The target was a prefoldin subunit from Digenea.

Target sequence: MDAIYKRLNSEVEKVQNIQRELQKCLQAHRQLSAQLSENQNVAEDFTHLNQTNTIYKIVGPVLLKQDLEEAKETVKKRIAYITSELKRLDERIKDMEKQQDGCREQITKLQQRLQQEHTKAALKT

Starting minibinder sequence: SSMLEQFAQNIEDALKEYDPNSKLKVNIKIPPLPGPEFFMDAIFNGPLSDEEFEIVAGVVEDFHAEVQRAKKEYGITSNDELIKFMRQ

Here is the predicted structure of the unmutated complex.
């Protein structure tokens, strides 16, 4: 009886912890998805630039001339990085959902065992 | 009339004051960066002469000072807060 309650409480706590981490990952995924879309828009804008355009980078008080092809490559690298991070988050979310499902199955089994023990105890009296 | 829109307008106004025939236009972009780094892209529709570069560099220095004052006055500590402030 006490062992079933202890295991049940442990599995419930695991589900709650996984749910909190899952919400953090979903929020990070939404933020990175928005960043990906914005960088893709920048990359599209850059396809319309030509040799008559000049690009400068502003870092604090400093104005720096940028090479157009280097700027395009930098945006491409950012897109690749964000895409890779989104894939890692997708995999982590999938794994956490699988772990949570496993914990929920254990909770259902433990609740059934607890009900059976309560029924047995009531019948002895 | 955001701080960022006024910055772009200040650049164009300074170039026009130097050369009333200037057709230079600037587009300021803040790329969303994953991390603590912050910079802006300034995209012009033509090349800058050495004199035009120095004019723009001066406006950039003034804008930096304005950003630092705003950060101190409003307690802005993150890049996300700063970007939101400059765009509002």
């Amino acid at each position: 009886m006490d062992a079933i309650y202890k295991r049940l409480n442990s599995e419930v706590e695991k589900v709650q912890n996984i749910q909190r981490e899952l919400q953090k990952c979903l929020q990070a995924h939404r933020q990175l998805s928005a960043q990906l879309s914005e960088n893709q828009n920048v990359a599209e804008d850059f396809t319309h630039l030509n040799q008559t355009n000049t690009i400068y980078k502003i870092v604090g008080p400093v104005l720096l001339k940028q090479d157009l092809e280097e700027a395009k490559e930098t945006v491409k690298k950012r897109i690749a990085y964000i895409t890779s991070e989104l894939k890692r988050l997708d995999e982590r979310i999938k794994d956490m959902e699988k772990q949570q499902d496993g914990c929920r199955e254990q909770i259902t089994k433990l609740q059934q065992r607890l009900q059976q023990e309560h029924t047995k105890a009531a019948l002895k009296t | 009339s955001s701080m960022l829109e006024q910055f772009a307008q200040n650049i164009e106004d300074a170039l026009k004051e130097y050369d009333p025939n200037s057709k230079l236009k600037v587009n300021i972009k803040i790329p969303p960066l994953p991390g603590p780094e912050f910079f802006m892209d300034a995209i012009f529709n033509g090349p800058l002469s050495d004199e035009e570069f120095e004019i723009v560099a001066g406006v950039v220095e003034d804008f930096h000072a304005e950003v630092q004052r705003a950060k101190k006055e409003y307690g802005i500590t993150s890049n996300d807060e700063l970007i939101k402030f400059m765009r509002q």

Every structure and effect reported here came from a model that predicts and assesses the interface; none was measured.

## Mutant 1: L33F, I55V and D80E

The first mutant combined L33F, I55V and D80E. In the starting binder, loop residue Leu33 lay against target Arg78, Ile55 in helix 2 had no persistent target contact, and Asp80 in helix 3 only grazed target Gln31.

By the model, this mutant was more likely to bind, and it became the best design so far. Phe33 reached target Tyr81 as well as Arg78, while Glu80 packed against and hydrogen-bonded to Gln31. Binder Pro31 also gained contacts with target Asn39 and Val42 and a backbone hydrogen bond to Arg78. The broader ring and longer acid may both have helped, but their effects could not be separated.

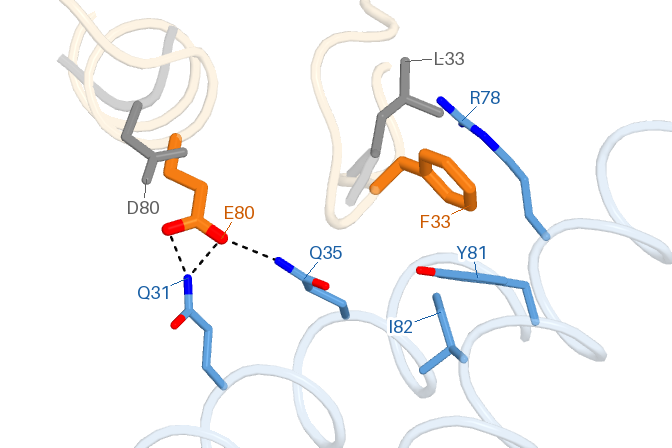
L33F and D80E near target Gln31, Arg78 and Tyr81, with old side chains in gray, new ones in orange and target residues in blue. Each close-up shows one of several predicted models, with close polar atoms joined by dashes; the text counts only contacts that most of the models share.

## Mutant 2: P31N

P31N replaced the binder loop proline that now touched target Asn39, Val42 and Arg78. The predicted likelihood of binding stayed about the same, and proline was retained. Asn31 gave up the packing on Asn39 and Val42 but kept the backbone bond to Arg78 and added further hydrogen bonding to it, which perhaps compensated.

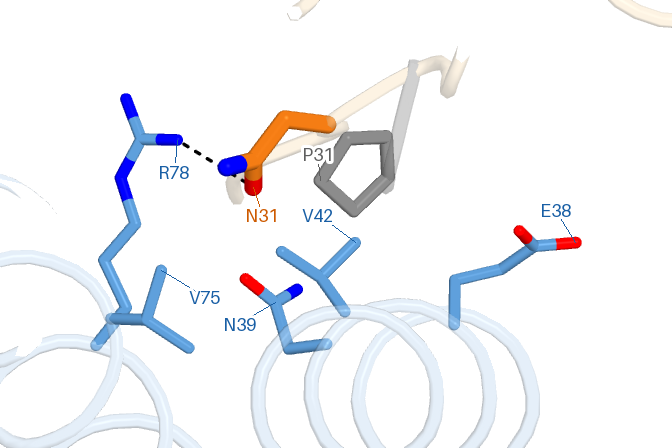
P31N with target Asn39, Val42 and Arg78.

## Mutant 3: D41Y

In strand 2 of the binder, D41Y replaced an aspartate that only brushed target Val42, Phe46 and Tyr56. The model judged the mutant more likely to bind, making it the best design so far.

Tyr41 packed against target Phe46, Ile55, Lys57 and Ala71. Elsewhere, binder Phe33 reached target Ile82, while binder Pro31 lost its packing and binder Gly46 its backbone bond to target Thr52. An aromatic ring probably suited this largely nonpolar patch better than a short carboxylate, which is costly to remove from water.

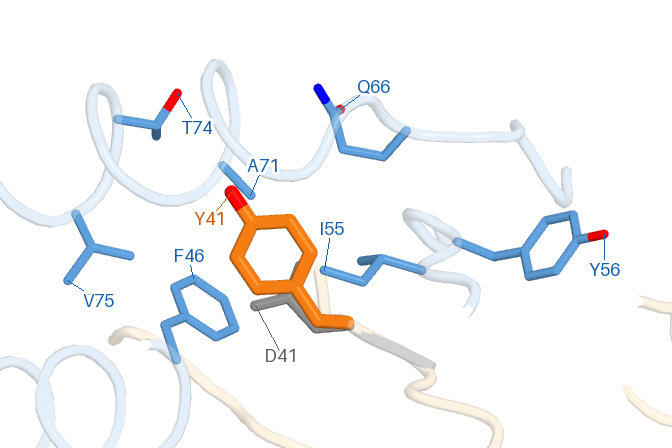
D41Y with target Phe46, Ile55, Tyr56 and Ala71.

## Mutant 4: P47E, H64Y and R87K

P47E, H64Y and R87K were introduced together. Binder loop residue Pro47 skimmed target Thr52 and Thr54, His64 in helix 2 rested on target Gly60 and Pro61, and Arg87 in helix 3 formed a salt bridge with target Glu38.

Binding was predicted to be about as likely as before, so none was adopted. Each replacement reproduced its predecessor's contacts, with Tyr64 supplying another ring and Lys87 another positive charge.

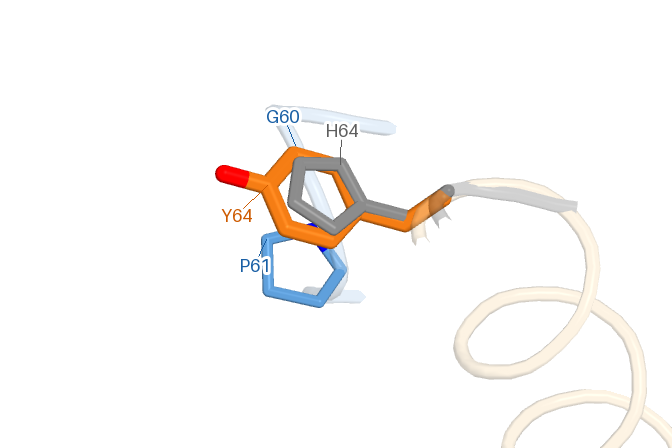
H64Y beside target Gly60 and Pro61.

## Mutant 5: E61V

E61V removed a charge from binder helix 2, where Glu61 made marginal contact with target Pro61. The model saw little difference, and the mutation was set aside. Valine remained just as peripheral, suggesting that its nonpolar side chain had little to cover.

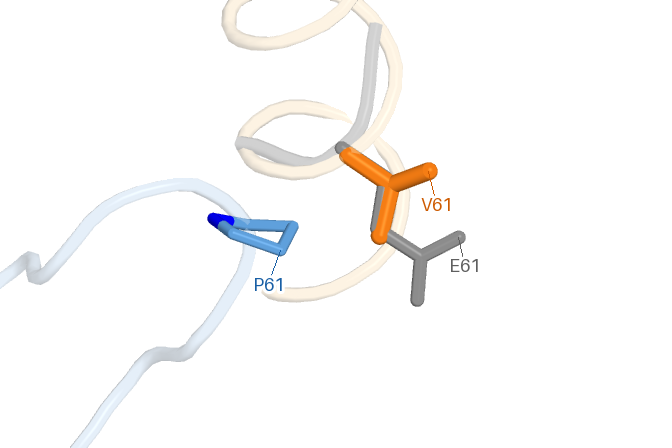
E61V beside target Pro61.

## Mutant 6: F7P, P32H and F38Y

This mutant carried F7P in binder helix 1 with the loop mutations P32H and F38Y. Phe7 had leaned on target Ile58, and Phe38 had scarcely reached target Val59. Pro32 had packed against target Gln35 and Glu38, its backbone hydrogen-bonded to Asn39.

The combination was less likely to bind, by the model, and was discarded. Pro7 lost Ile58, His32 lost Glu38, and Tyr38 stayed marginal. Reduced packing or a proline-distorted helix could have been responsible, although no single mutation could be blamed.

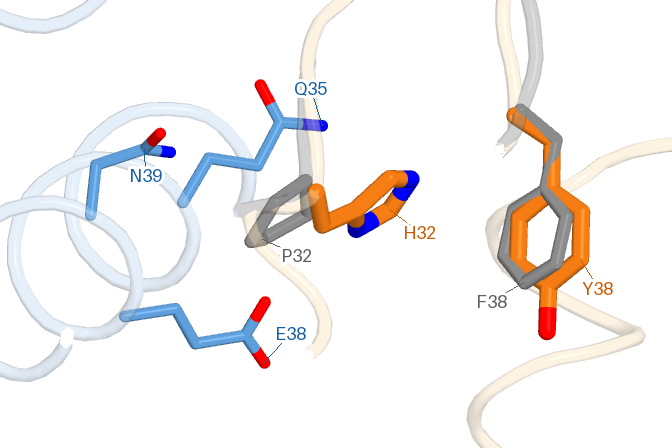
P32H and F38Y with target Gln35, Glu38 and Asn39.

## Mutant 7: Y41I, A57R and E80N

Y41I was combined with A57R in helix 2 and E80N in helix 3. Binder Tyr41 had covered target Phe46, Ile55, Lys57 and Ala71, Ala57 had grazed target Leu63, and Glu80 had rested on target Gln31.

The modelled likelihood of binding fell, and the best design so far stood. Ile41 retained only Phe46 and Lys57, Arg57 packed against Leu63, and Asn80 traded Gln31 for a hydrogen bond to target Gln35. Packing on target Val42, Ile58 and Ile82 also diminished. Isoleucine may have been too small to replace the ring, but the accompanying mutations left this uncertain.

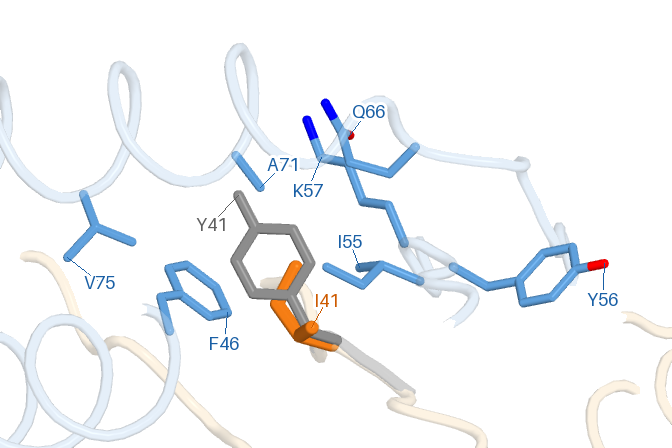
Y41I with target Phe46, Ile55, Lys57 and Ala71.

## Mutant 8: P34H

P34H altered a binder loop proline nestled among target Leu32, Tyr81 and Ile82. According to the model, it made binding less likely, and it was not kept. His34 held on to Tyr81 and gained a backbone hydrogen bond to target Gln35, but lost Leu32 and Ile82. The compact, nonpolar proline presumably fitted these aliphatic side chains better than a polar imidazole.

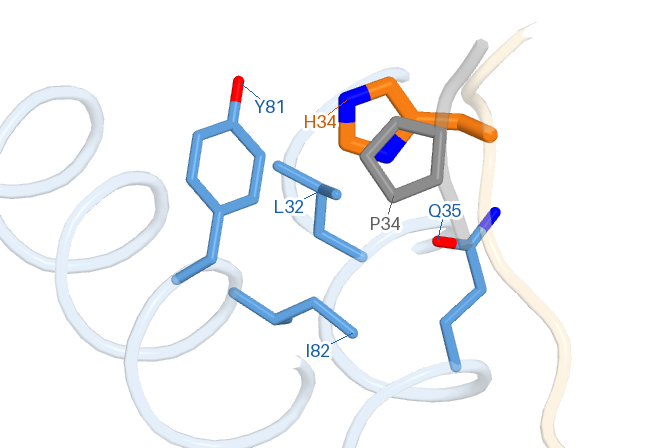
P34H with target Leu32, Gln35, Tyr81 and Ile82.

## Mutant 9: P31G

In the same binder loop, P31G replaced the proline whose backbone hydrogen-bonded to target Arg78. The mutant was predicted to be less likely to bind and was dropped.

Gly31 made no lasting target contact, and the salt bridge from binder Glu37 to Arg78 disappeared. Target Val42 lost packing from binder Lys29 but gained it from Tyr41. Since asparagine had preserved the backbone bond and been tolerated, glycine's flexibility was a likelier cause than the absence of proline itself.

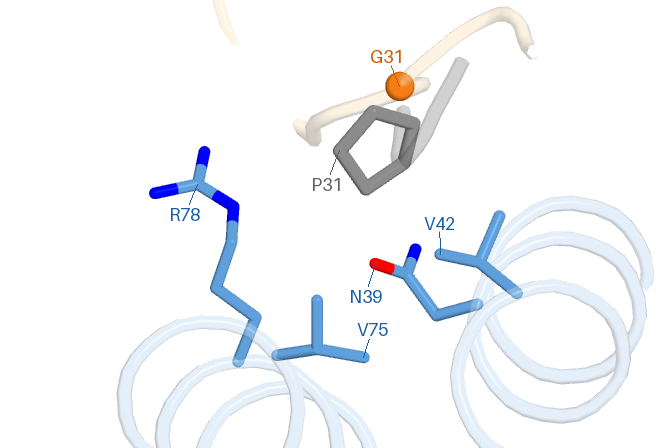
P31G with target Asn39, Val42, Val75 and Arg78.

## Mutant 10: R87Q

R87Q neutralized the arginine in binder helix 3 that paired with target Glu38. The prediction hardly moved, and arginine remained. Gln87 had no stable contact with the target, so the salt bridge appeared dispensable, as exposed ion pairs often are.

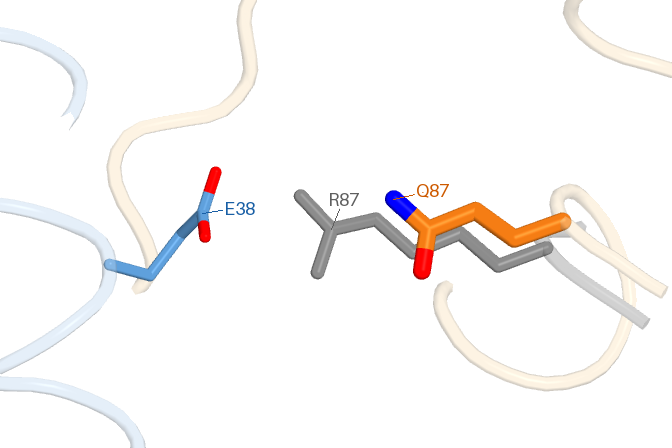
R87Q with target Glu38.

## Mutant 11: F44T

F44T changed a residue in binder strand 2 that lay against target Tyr56 and formed backbone hydrogen bonds with target Asn53 and Thr54. By the model, the mutant was about as likely to bind as the best design so far, which was retained.

Thr44 preserved those interactions and added a hydrogen bond to the Thr54 backbone, amid gains and losses at neighboring positions. Threonine favors strands, so backbone geometry may have mattered more here than an aromatic ring.

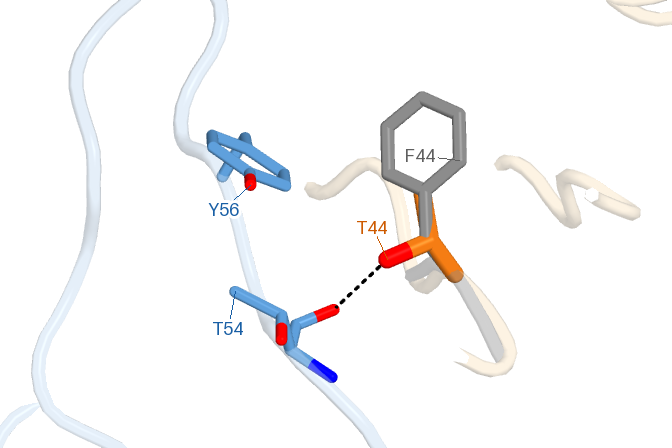
F44T beside target Thr54 and Tyr56.

## Mutant 12: A42V

A42V enlarged an alanine in binder strand 2 that paired with the backbone of target Tyr56 and touched target Ile58. The computed chance of binding was essentially unchanged, and alanine stayed. Valine made the same contacts, while binder Tyr41 exchanged target Ile55 for Gln66 and binder Val60 reached target Leu63. The added bulk apparently fitted without benefit.

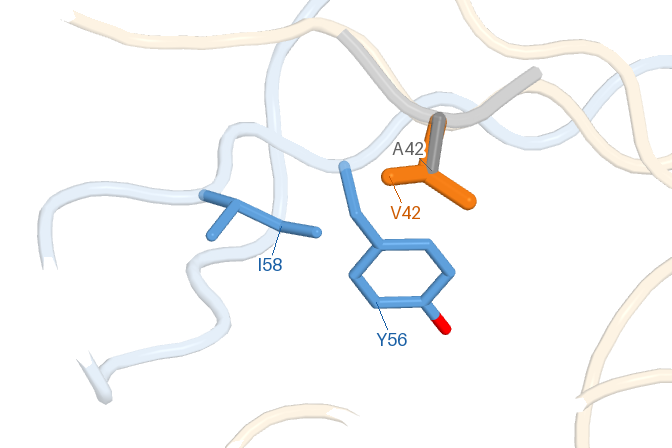
A42V beside target Tyr56 and Ile58.

## Mutant 13: L48A, F53H and R87L

L48A, F53H and R87L were tested jointly. Binder loop residue Leu48 had touched target Tyr56, Phe53 in helix 2 had covered target Tyr56 and Leu63, and Arg87 had paired with target Glu38.

The model found binding about equally likely, and none was carried forward. Ala48 shifted to target Thr54, with packing and a backbone hydrogen bond, His53 kept the phenylalanine's partners, and Leu87 lost the salt bridge. New contacts around Thr54 may have offset the packing lost elsewhere.

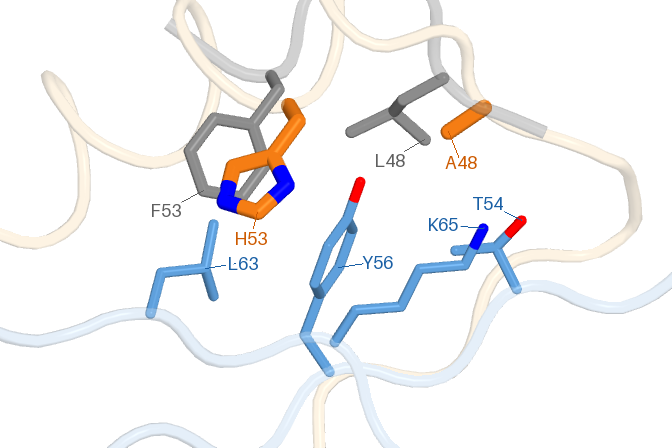
F53H and L48A with target Thr54, Tyr56 and Leu63.

## Mutant 14: M40F, F44P and P47W

M40F and F44P in binder strand 2 were joined by the loop mutation P47W. Met40 had packed against target Ile58 and paired with its backbone. Phe44 had engaged target Asn53, Thr54 and Tyr56, while Pro47 had lightly touched Thr52 and Thr54.

This mutant was far less likely to bind in the model and was rejected. Phe40 preserved the Ile58 interactions and Trp47 lay on target Thr54 and Lys65, but Pro44 kept only the Tyr56 packing. Proline lacks an amide hydrogen, making disrupted strand pairing a plausible cause, although F44P was not tested alone.

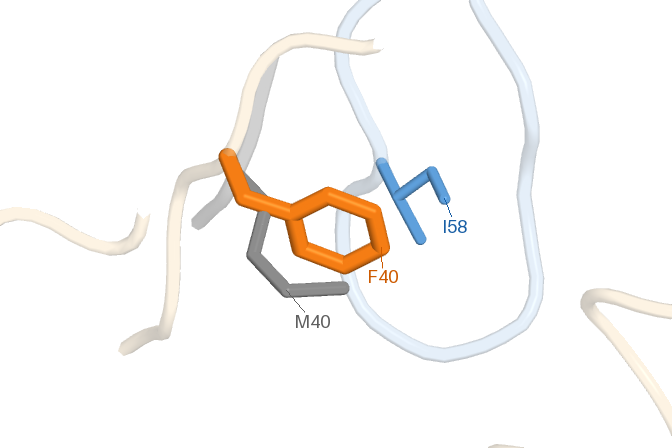
M40F beside target Ile58.

## Mutant 15: F44E

F44E placed an acid where binder Phe44 met target Tyr56 and bonded through its backbone to Asn53 and Thr54. The predicted likelihood of binding dropped sharply, so phenylalanine was kept.

Glu44 lost these interactions and merely skirted target Thr52 and Asn53. Some new contacts formed nearby, but binder Phe33 and Pro34 both lost target Ile82, and Pro34 also lost Leu32. Given the tolerance for threonine, glutamate's charge and weaker strand preference probably unsettled the pairing.

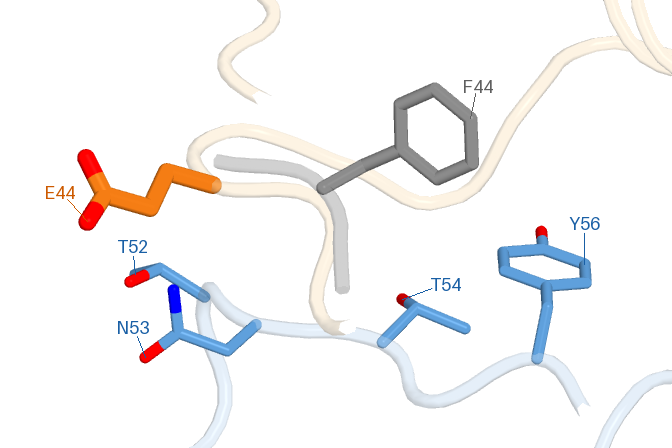
F44E with target Thr52, Asn53, Thr54 and Tyr56.

## Mutant 16: Y41F

Y41F removed the hydroxyl from the binder ring lying on target Phe46, Ile55, Lys57 and Ala71. Modelled binding was neither clearly more nor less likely, and tyrosine remained. Phe41 exchanged Lys57 for target Val75 and kept the other partners, implying that the ring, more than the hydroxyl, accounted for the benefit of D41Y.

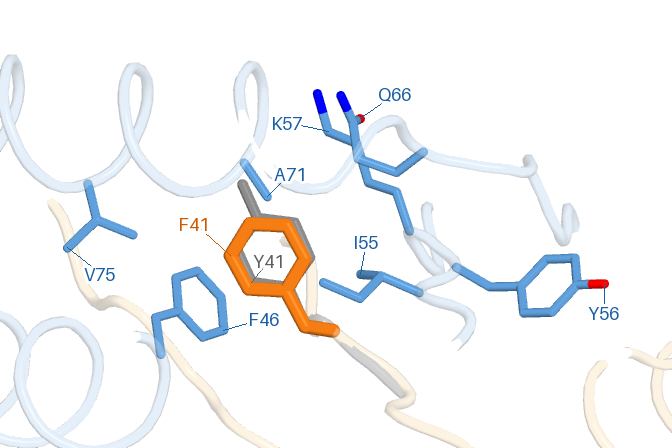
Y41F with target Phe46, Ile55, Lys57, Ala71 and Val75.

## Mutant 17: A42G, V56F and E80D

This mutant combined A42G, V56F and E80D. Binder Ala42 had paired with target Tyr56 and touched Ile58, Val56 in helix 2 had contacted target Leu63, and Glu80 had lain against target Gln31.

The model indicated a similar likelihood of binding, and the mutations were not adopted. Gly42 kept the backbone pairing, although it and binder Val60 lost Ile58. Phe56 spanned target Tyr56 and Leu63, and Asp80 hydrogen-bonded to target Gln35. The larger ring may have made up for the lost packing.

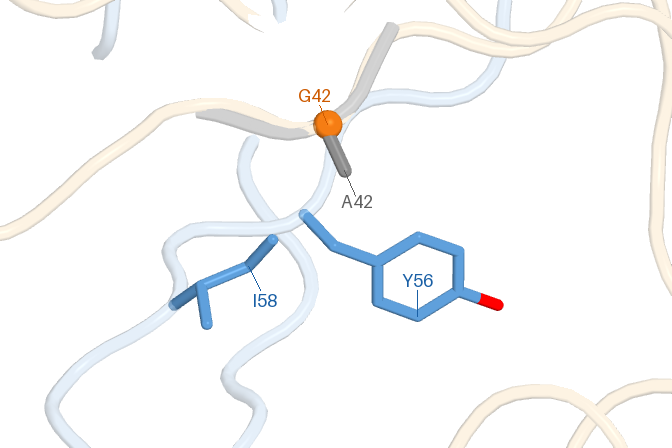
A42G beside target Tyr56 and Ile58.

## The final design and the target's preferences

The best design overall was mutant 3, carrying L33F, D41Y, I55V and D80E. By the model, it was far more likely to bind than the starting design, and its interface was predicted with confidence.

Final sequence: SSMLEQFAQNIEDALKEYDPNSKLKVNIKIPPFPGPEFFMYAIFNGPLSDEEFEVVAGVVEDFHAEVQRAKKEYGITSNEELIKFMRQ

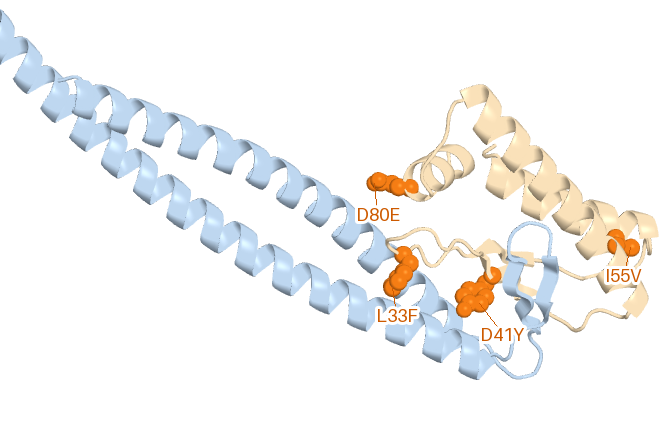
The final complex, with the target in pale blue, the binder in pale orange and side chains that differ from the start as orange spheres.

The predictions favored a binder strand, residues 40 to 44, paired with the backbone of target Thr54, Tyr56 and Ile58. The clearest side-chain gain came from an aromatic ring at binder position 41, where tyrosine or phenylalanine covered target Phe46, Ile55 and Ala71. Position 44 accepted the uncharged strand formers phenylalanine and threonine, and position 42 tolerated small residues. Alongside, binder Phe53, Val56, Val60 and His64 supplied mostly nonpolar packing around target Tyr56, Ile58, Pro61 and Leu63.

The model also favored a well-ordered binder loop against target Arg78, Tyr81 and Ile82. This meant proline or asparagine at position 31 to maintain the backbone bond to Arg78, and a compact proline at 34. Phenylalanine at 33 appeared suitable, although its contribution was never isolated. The charges at binder positions 61 and 87 mattered little.

The predictions argued against glycine at binder position 31, histidine at 34, aspartate at 41 and especially glutamate at 44. Proline at 7 or 44 and isoleucine at 41 also appeared best avoided, though that evidence came only from combined mutations.